# Minibinder design against a TlpA family protein disulfide reductase

The target is a TlpA family protein disulfide reductase from a Flavobacteriales bacterium.

Target sequence: MTGSSRLLVFYSLIGLMLSACGNRNPETGIEIGQFAPPISSVDIDGRPFELSDLKGSVVLLDFWGSWCGPCIKEAPTIVSINDEYASKGLKVVSIAIEKNDKTWKKATKKLGFNWDIQLVERSQFVRLNRIASAYEVTDIPSLFIIDEDGKILASKIHVEEARSILNQYF

Starting binder sequence: QQQLTDDDFEDIYEENIYQLRSTEQEQEAYNSMSEEDQDRYFDFMVEFIKREEERRRQRQQQQ

Backbone model:
Amino acid sequence: MTGSSRLLVFYSLIGLMLSACGNRNPETGIEIGQFAPPISSVDIDGRPFELSDLKGSVVLLDFWGSWCGPCIKEAPTIVSINDEYASKGLKVVSIAIEKNDKTWKKATKKLGFNWDIQLVERSQFVRLNRIASAYEVTDIPSLFIIDEDGKILASKIHVEEARSILNQYF
Amino acid sequence: QQQLTDDDFEDIYEENIYQLRSTEQEQEAYNSMSEEDQDRYFDFMVEFIKREEERRRQRQQQQ
């Protein structure tokens, strides 16, 4: 008699605690098939930007910085991806992680980053950056592909993998 | 305040040349630079990449 009553109470408490532990939205995140974390920022011209406004387009997110040697090395490939796929509907969103704006503006011009959506988020380190933290990015370059519905198609990939995926997708 | 040299820039860049991603050490070194040296470091990286591409092209032509 006593064992059966204690087992019922035990199972009820476990179920309650498991239900109470969830404070995350499991549909939002950086895993494939999740909705990409929201981005609210300003572009290079000071215009407000919302990632959700790009629903209906495939998005390539490019986390980079003018100080980042590997980013500078990959820049021509990012430019060529935009040149090839922008007319097919691709939207490239560059997110620069910078301490200040001066070198960033020079770098975007010199590297040929000519698409409209050039975001900058000031921080001393990638891991402390507001947008990078939401995407769990701790080092750069780091690329994401987001589908037309706002879902993660690829997460933390390199530029050659991005080209391969975009070739298959378009 | 003493300007960094191209040898100083090369030391920072060579630690990262074979990495697919930057390190916090690269960012810390950059952040400690003056704004003038930050600008010069960017120019150094661009020029380094141009020289490496030229060397690659020349090797391909020697086949």

All structures and binding effects described here are computed, not measured in a laboratory.

## Step 1: Phe42Ile

For the binder carrying Phe42Ile, predicted association with the target is on par with the parent, the best design so far. In helix 3, Phe42 lies against the target's Ile72, Thr103, Lys106, Ala107, Lys110 and Leu111. The smaller isoleucine loses Ile72, Lys110 and Leu111 but touches Ser66, so partial coverage of this patch seems enough. The starting design remains the parent.

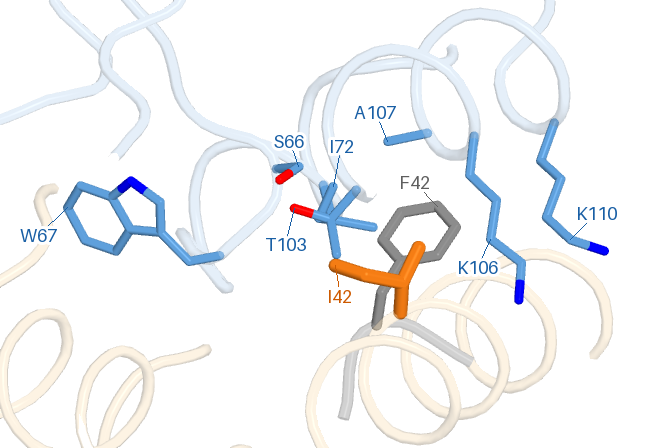
Phe42Ile near the target's Ile72, Thr103 and Lys106, with the old side chain in gray, the new one in orange and target residues in blue. These views use one predicted model apiece and draw its polar contacts as dashes; only those that persist from model to model count as bonds in the text.

## Step 2: Arg21Ile + Glu26Asp

With Arg21Ile + Glu26Asp, the binder is expected to bind about as strongly as the parent. Loop residue Arg21 forms a salt bridge with the target's Asp139 and hydrogen bonds to the backbone of Pro141 and Lys156, none of which isoleucine can supply. In helix 2, the shorter Asp26 loses a hydrogen bond to the target's Gly69 backbone. These polar contacts appear dispensable, and the parent stays.

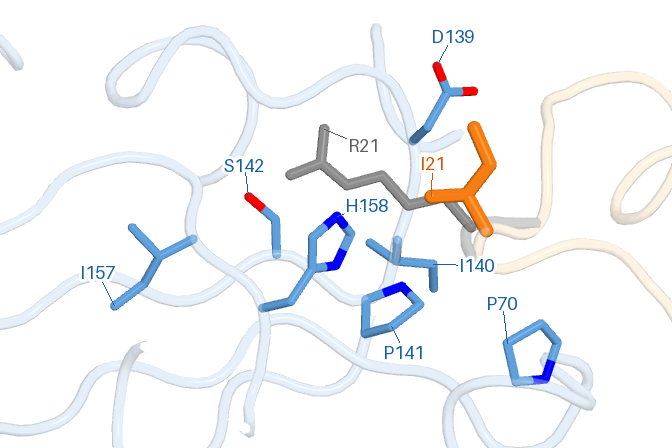
Arg21Ile beside the target's Asp139, Ile140, Pro141 and His158.

## Step 3: Asn16Met

Our model estimates that Asn16Met leaves binding essentially unchanged. In helix 1, Asn16 only grazes the target's Pro70. Methionine also brushes Trp67 and Gly69, probably too lightly to bury much hydrophobic surface. It is not kept.

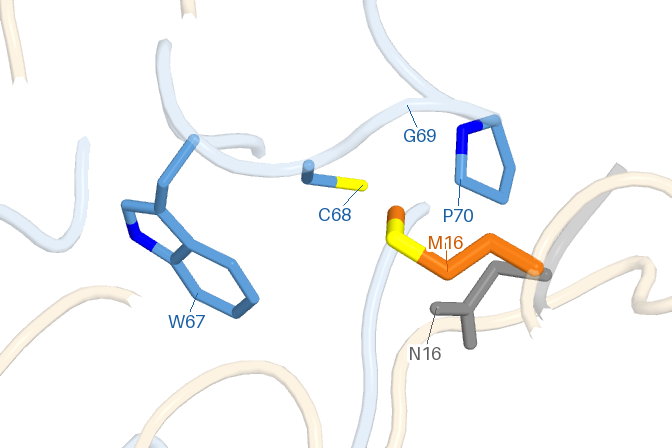
Asn16Met with the target's Trp67, Gly69 and Pro70.

## Step 4: Asn31Asp

Asn31Asp gives a predicted association comparable to the parent's. In helix 2, Asn31 hydrogen bonds to the target's Lys99 and the Gln124 backbone. Aspartate, lacking the amide donor, still rests against Lys99 but makes neither bond and no salt bridge. The parent is retained.

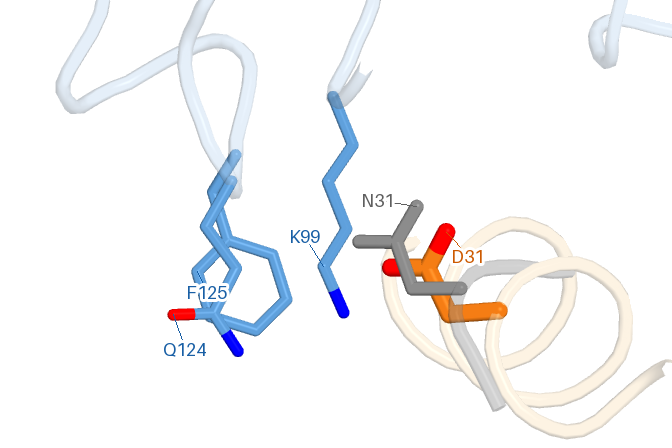
Asn31Asp near the target's Lys99, Gln124 and Phe125.

## Step 5: Glu24Leu

Edited by Glu24Leu, the binder should bind about as strongly as before, according to the prediction. Glu24, early in helix 2, touches the target's Phe125 and forms a salt bridge with Arg127. Leucine keeps only Phe125, where its hydrophobic side chain may offset the lost charge pair. Glutamate stays.

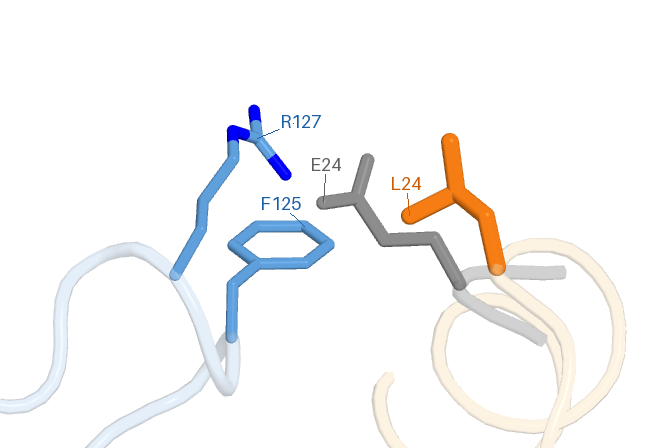
Glu24Leu beside the target's Phe125 and Arg127.

## Step 6: Thr23Ser + Gln27Leu

Our model estimates that Thr23Ser + Gln27Leu boosts binding. Both sit in helix 2. Thr23 hardly reaches the target's Trp67, whereas Ser23 settles against Trp67 and Asp139 and hydrogen bonds with Asp139 and the Ile140 backbone. Leu27 gives up glutamine's bonds to the target's Gln124 and Val126 backbone but places a nonpolar side chain against aromatic Trp67 and Phe125.

The binder's Glu24 also gains hydrogen bonds to the target's Val126 and Arg127 backbone, while binder residues Leu20 and Arg21 lose some packing. Helix 2 may be better seated, though neither mutation can be credited alone. This variant becomes the parent.

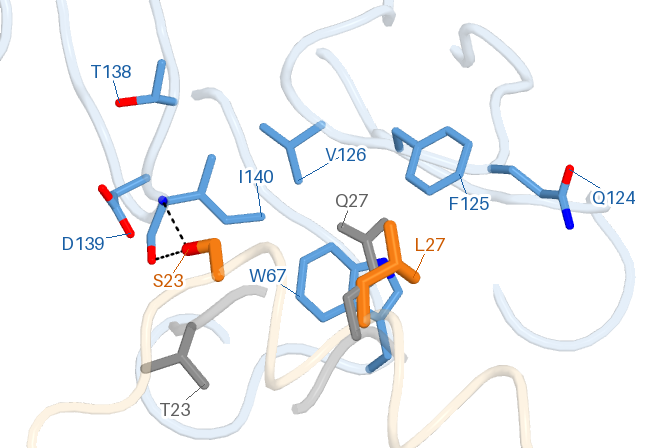
Thr23Ser + Gln27Leu with the target's Trp67, Phe125, Asp139 and Ile140.

## Step 7: Glu24Trp + Phe42Lys

For the binder carrying Glu24Trp + Phe42Lys, predicted association is strongly disfavored relative to the parent. The model finds no reliable placement, so the new contacts are unknown. Tryptophan cannot reproduce Glu24's salt bridge to the target's Arg127, and Lys42 would bring positive charge near the target's Lys106 and Lys110. Either change could contribute, and both are dropped.

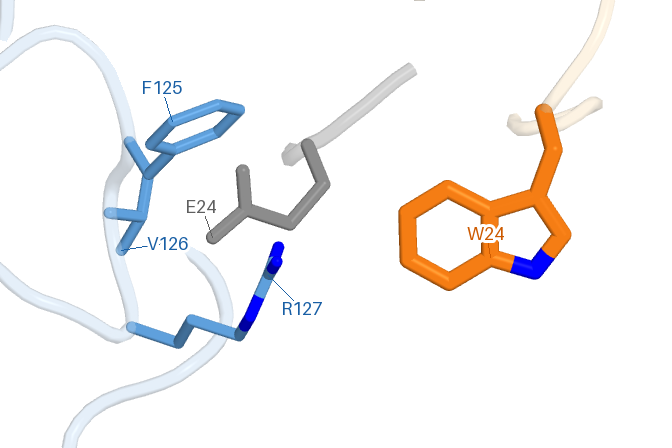
Glu24Trp laid onto the parent's pose, with the target's Phe125, Val126 and Arg127.

## Step 8: Glu26Asp + Asp39Tyr

With Glu26Asp + Asp39Tyr, the binder is expected to bind less strongly. Asp26 keeps the target's Trp67 but loses Cys68 and Gly69. In helix 3, Tyr39 trades a salt bridge with the target's Lys106 for packing along Lys102, Thr103 and Lys106. The binder's Ser23 also slips off Trp67. Since Asp26 is tolerated in step 2, the lost charge pair is a plausible cause, although the parent differs. Neither mutation is kept.

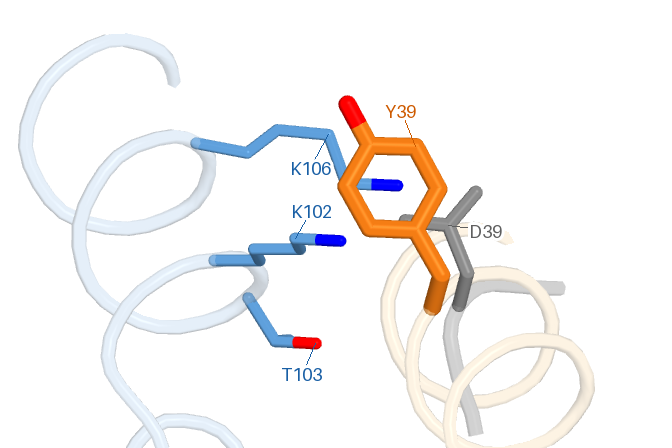
Asp39Tyr near the target's Lys102, Thr103 and Lys106.

## Step 9: Glu53Leu

Our model finds no clear change in binding from Glu53Leu. In helix 3, Glu53 just skims the target's Lys73, while leucine rests on Pro76. The new hydrophobic contact is probably too peripheral to matter, and the parent stays.

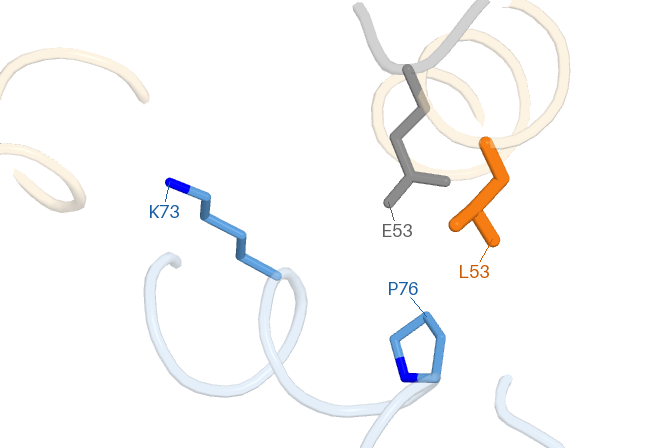
Glu53Leu with the target's Lys73 and Pro76.

## Step 10: Tyr13Arg + Glu35Gln

Tyr13Arg + Glu35Gln makes the predicted association much less favorable. In helix 1, Tyr13 lies on the target's Gly69, but arginine finds no stable partner. In helix 3, neutral Gln35 replaces a salt bridge to the target's Lys102 with hydrogen bonds to Asn100 and Thr103. The binder's Ser23 also loses its bonds to Asp139 and Ile140, suggesting a disturbance beyond the mutated sites. The pair is discarded.

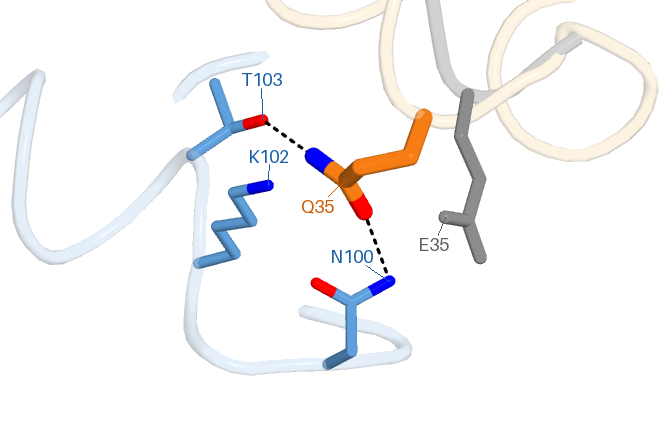
Glu35Gln beside the target's Asn100, Lys102 and Thr103.

## Step 11: Ser23Arg + Phe42Asp

Edited by Ser23Arg + Phe42Asp, the binder is predicted to bind far less strongly. No trustworthy complex emerges. Arginine may be too bulky where Ser23 meets the target's Asp139 and Ile140, and aspartate would put a charge against the nonpolar Ile72 and Ala107 that Phe42 covers. The two effects cannot be separated, and the parent stands.

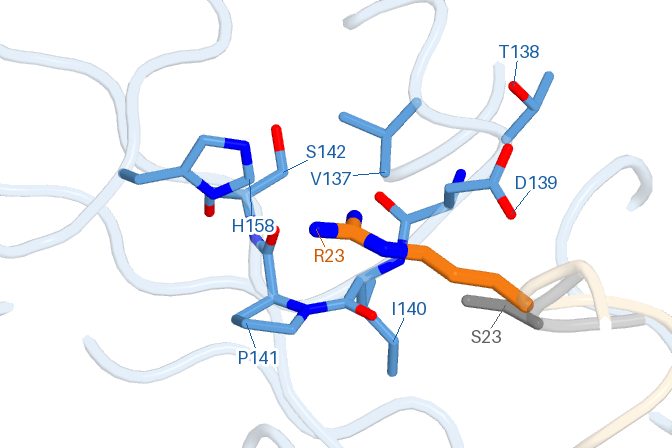
Ser23Arg laid onto the parent's pose, with the target's Thr138, Asp139, Ile140 and Pro141.

## Step 12: Glu24His + Glu35Val

Our model estimates that Glu24His + Glu35Val diminishes binding. His24 holds none of glutamate's contacts with the target's Phe125, Val126 and Arg127, and Val35 only brushes the target's Lys102. The binder's Leu27 also leaves Phe125. Losing the salt bridges together with that packing likely loosens the interface, so both glutamates stay.

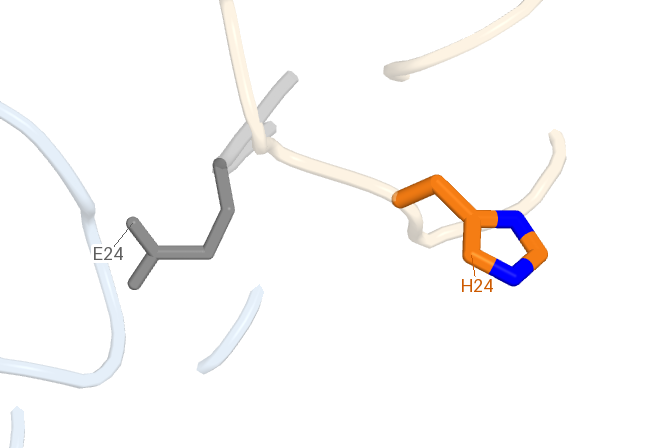
Glu24His with the old binder laid onto the new pose, where no target residue is close enough to be drawn.

## Step 13: Leu27Ala + Phe42Arg

For the binder carrying Leu27Ala + Phe42Arg, computed association is on par with the parent. Ala27 still touches the target's Trp67 and Phe125, while Arg42 retains only Ser66 and Thr103 of phenylalanine's patch. New packing by the binder's Glu28, Asn31 and Val46, on the target's Phe125, Lys99 and Lys110 respectively, may compensate. A positive charge at position 42 is therefore not enough by itself to explain step 7. The parent is unchanged.

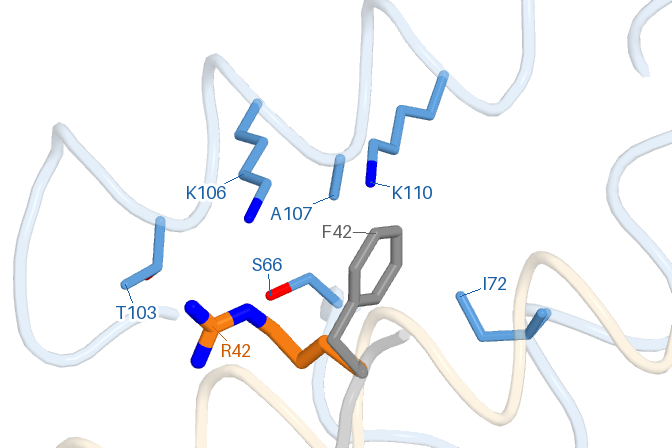
Phe42Arg with the target's Ser66, Ile72, Thr103 and Lys110.

## Step 14: Glu24Lys + Glu26Gly

With Glu24Lys + Glu26Gly, the binder is expected to bind more weakly. Neither new residue keeps a lasting target contact. Lys24 reverses the charge facing the target's Arg127, and Gly26 removes the side chain that meets the target's Trp67 and Cys68. Glycine may also destabilize helix 2. Neither is carried forward.

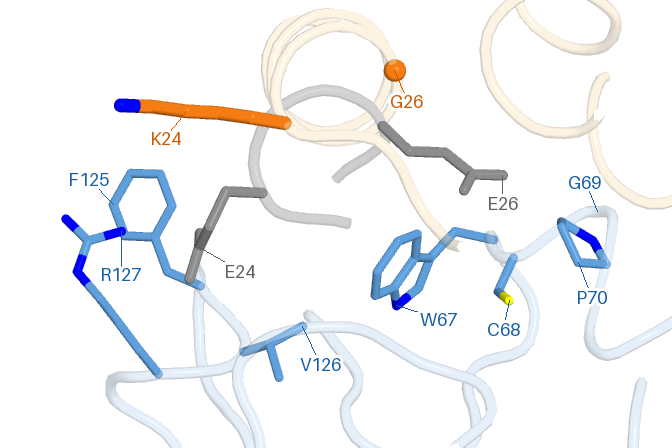
Glu24Lys + Glu26Gly with the target's Trp67, Cys68, Phe125 and Arg127.

## Step 15: Glu24Arg + Glu35Ile

Our model estimates that Glu24Arg + Glu35Ile reduces binding. Arg24 still touches the target's Phe125 but sits close to the like-charged Arg127. Ile35 loses the salt bridge to the target's Lys102 and merely grazes Asn100. Repulsion and the missing charge pairs are both plausible causes. The parent is retained.

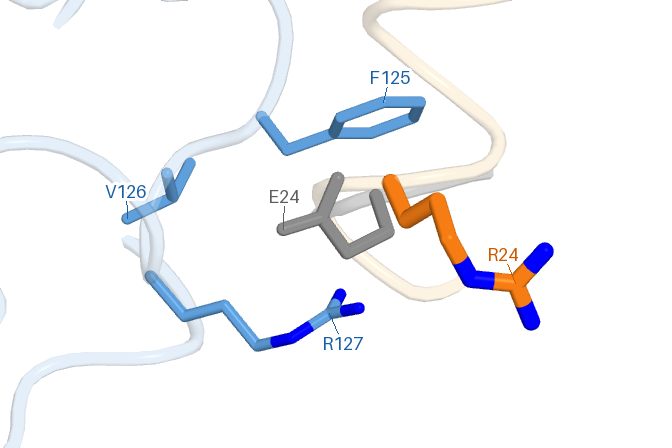
Glu24Arg near the target's Phe125, Val126 and Arg127.

## Step 16: Phe42Tyr + Ile49Arg

Phe42Tyr + Ile49Arg is disfavored relative to the parent in predicted association. Tyr42 keeps most of phenylalanine's contacts. Further along helix 3, Ile49 rests on the target's Ile72 and Lys73. Arginine exchanges the Ile72 packing for a backbone hydrogen bond and lies against Lys73 and Pro76. Lost hydrophobic contact beside a positive residue makes Arg49 the likelier culprit, though it is not tested alone. Both mutations are dropped.

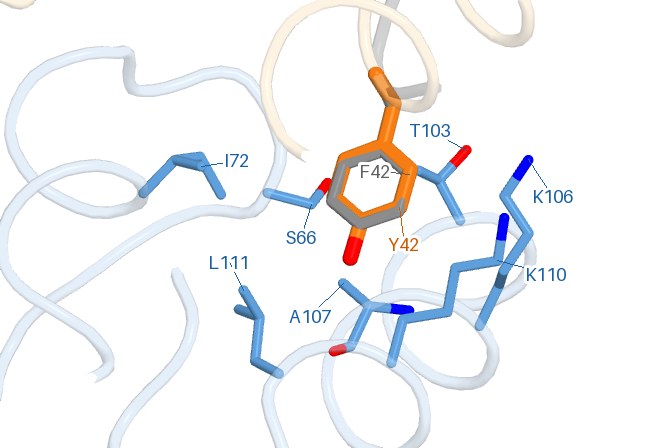
Phe42Tyr with the target's Ile72, Thr103, Lys106, Ala107 and Lys110.

## Step 17: Glu26Gln

Edited by Glu26Gln, the binder is predicted to bind more strongly. Gln26 keeps the target's Trp67 but loses Cys68 and the Gly69 hydrogen bond, and the binder's Ile49 replaces Tyr13 against Gly69. These contacts do not readily explain the gain. Asp26 also touches only Trp67 in step 8, so a neutral side chain of glutamate's length may simply suit this partly nonpolar spot. This variant becomes the parent.

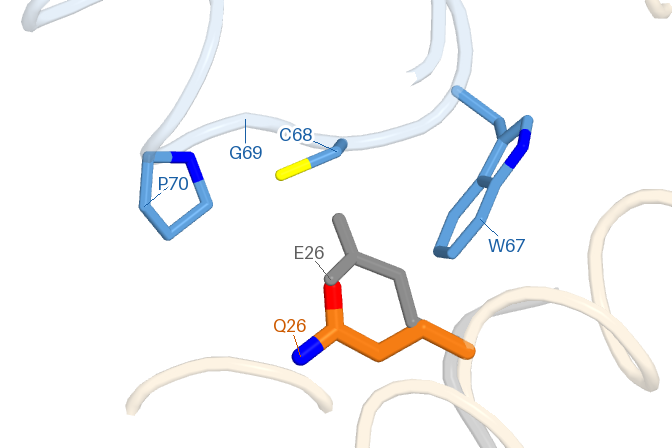
Glu26Gln beside the target's Trp67, Cys68 and Gly69.

## Step 18: Ile49Val

Our model estimates that Ile49Val weakens binding. Valine, one carbon smaller, still meets the target's Ile72 and Lys73 but no longer reaches Gly69. Elsewhere, the binder's Phe42 loses Leu111 and its Asn31 loses the Gln124 hydrogen bond. Together with step 16, this suggests that the site needs both isoleucine's reach and its nonpolar character. Ile49 stays.

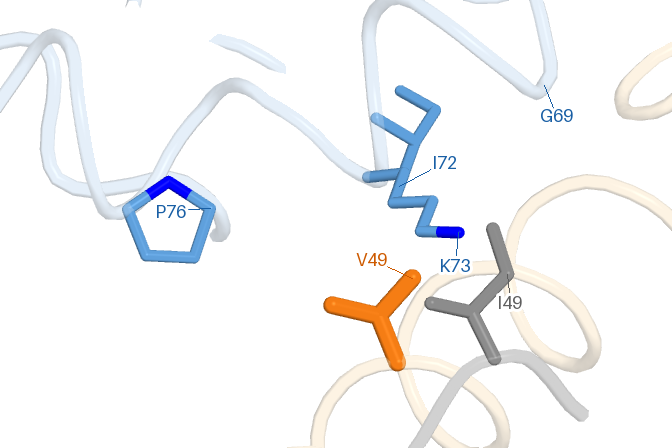
Ile49Val with the target's Gly69, Ile72 and Lys73.

## Final design: Thr23Ser + Gln27Leu + Glu26Gln

The best design is the one from step 17. It has a confidently modelled interface and is predicted to bind far better than the starting binder.

Final binder sequence: QQQLTDDDFEDIYEENIYQLRSSEQQLEAYNSMSEEDQDRYFDFMVEFIKREEERRRQRQQQQ

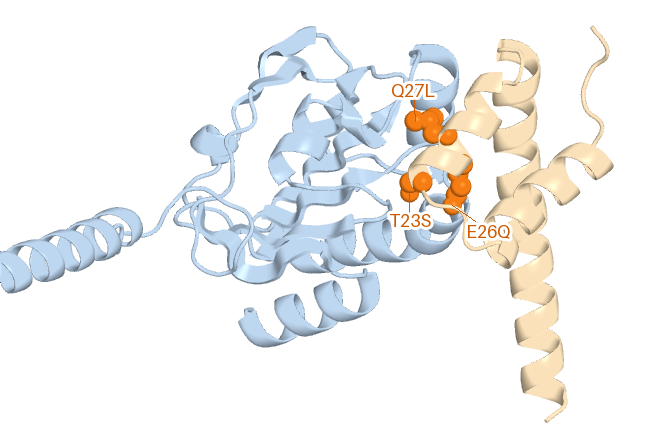
The whole final complex, with the target in pale blue, the binder in pale orange and the side chains that differ from the start as orange spheres.

## What this target wants from a binder

The predictions favor a binder that surrounds the target's Trp67, here with Ser23, Gln26, Leu27, Tyr30 and Met45. They favor a small residue at position 23 beside the target's Asp139 and Ile140, neutral glutamine at 26, and a nonpolar residue at 27 against Trp67 and Phe125. Only the glutamine's benefit is shown in isolation.

On helix 3, isoleucine is preferred at position 49, covering the target's Gly69, Ile72 and Lys73. Phe42 spans the neighboring patch but is more replaceable, since isoleucine and, alongside Ala27, arginine are tolerated.

Acidic binder residues complement the target's basic ones: Glu24 pairs with Arg127, and Asp39 and Asp43 with Lys106. Glu35 near the target's Lys102 also seems worth keeping, although its salt bridge is not evident in the final model. Evidence for these charges is tentative, because the losses come from paired mutations, Asp43 is untested, and Leu24 is tolerated in the starting binder.

The predictions argue against shortening Ile49 and, less conclusively, against a charge at 49, a bulky residue at 23, a basic or aromatic residue at 24, and glycine at 26. Extra hydrophobic side chains at the peripheral positions 16 and 53 bring no predicted benefit.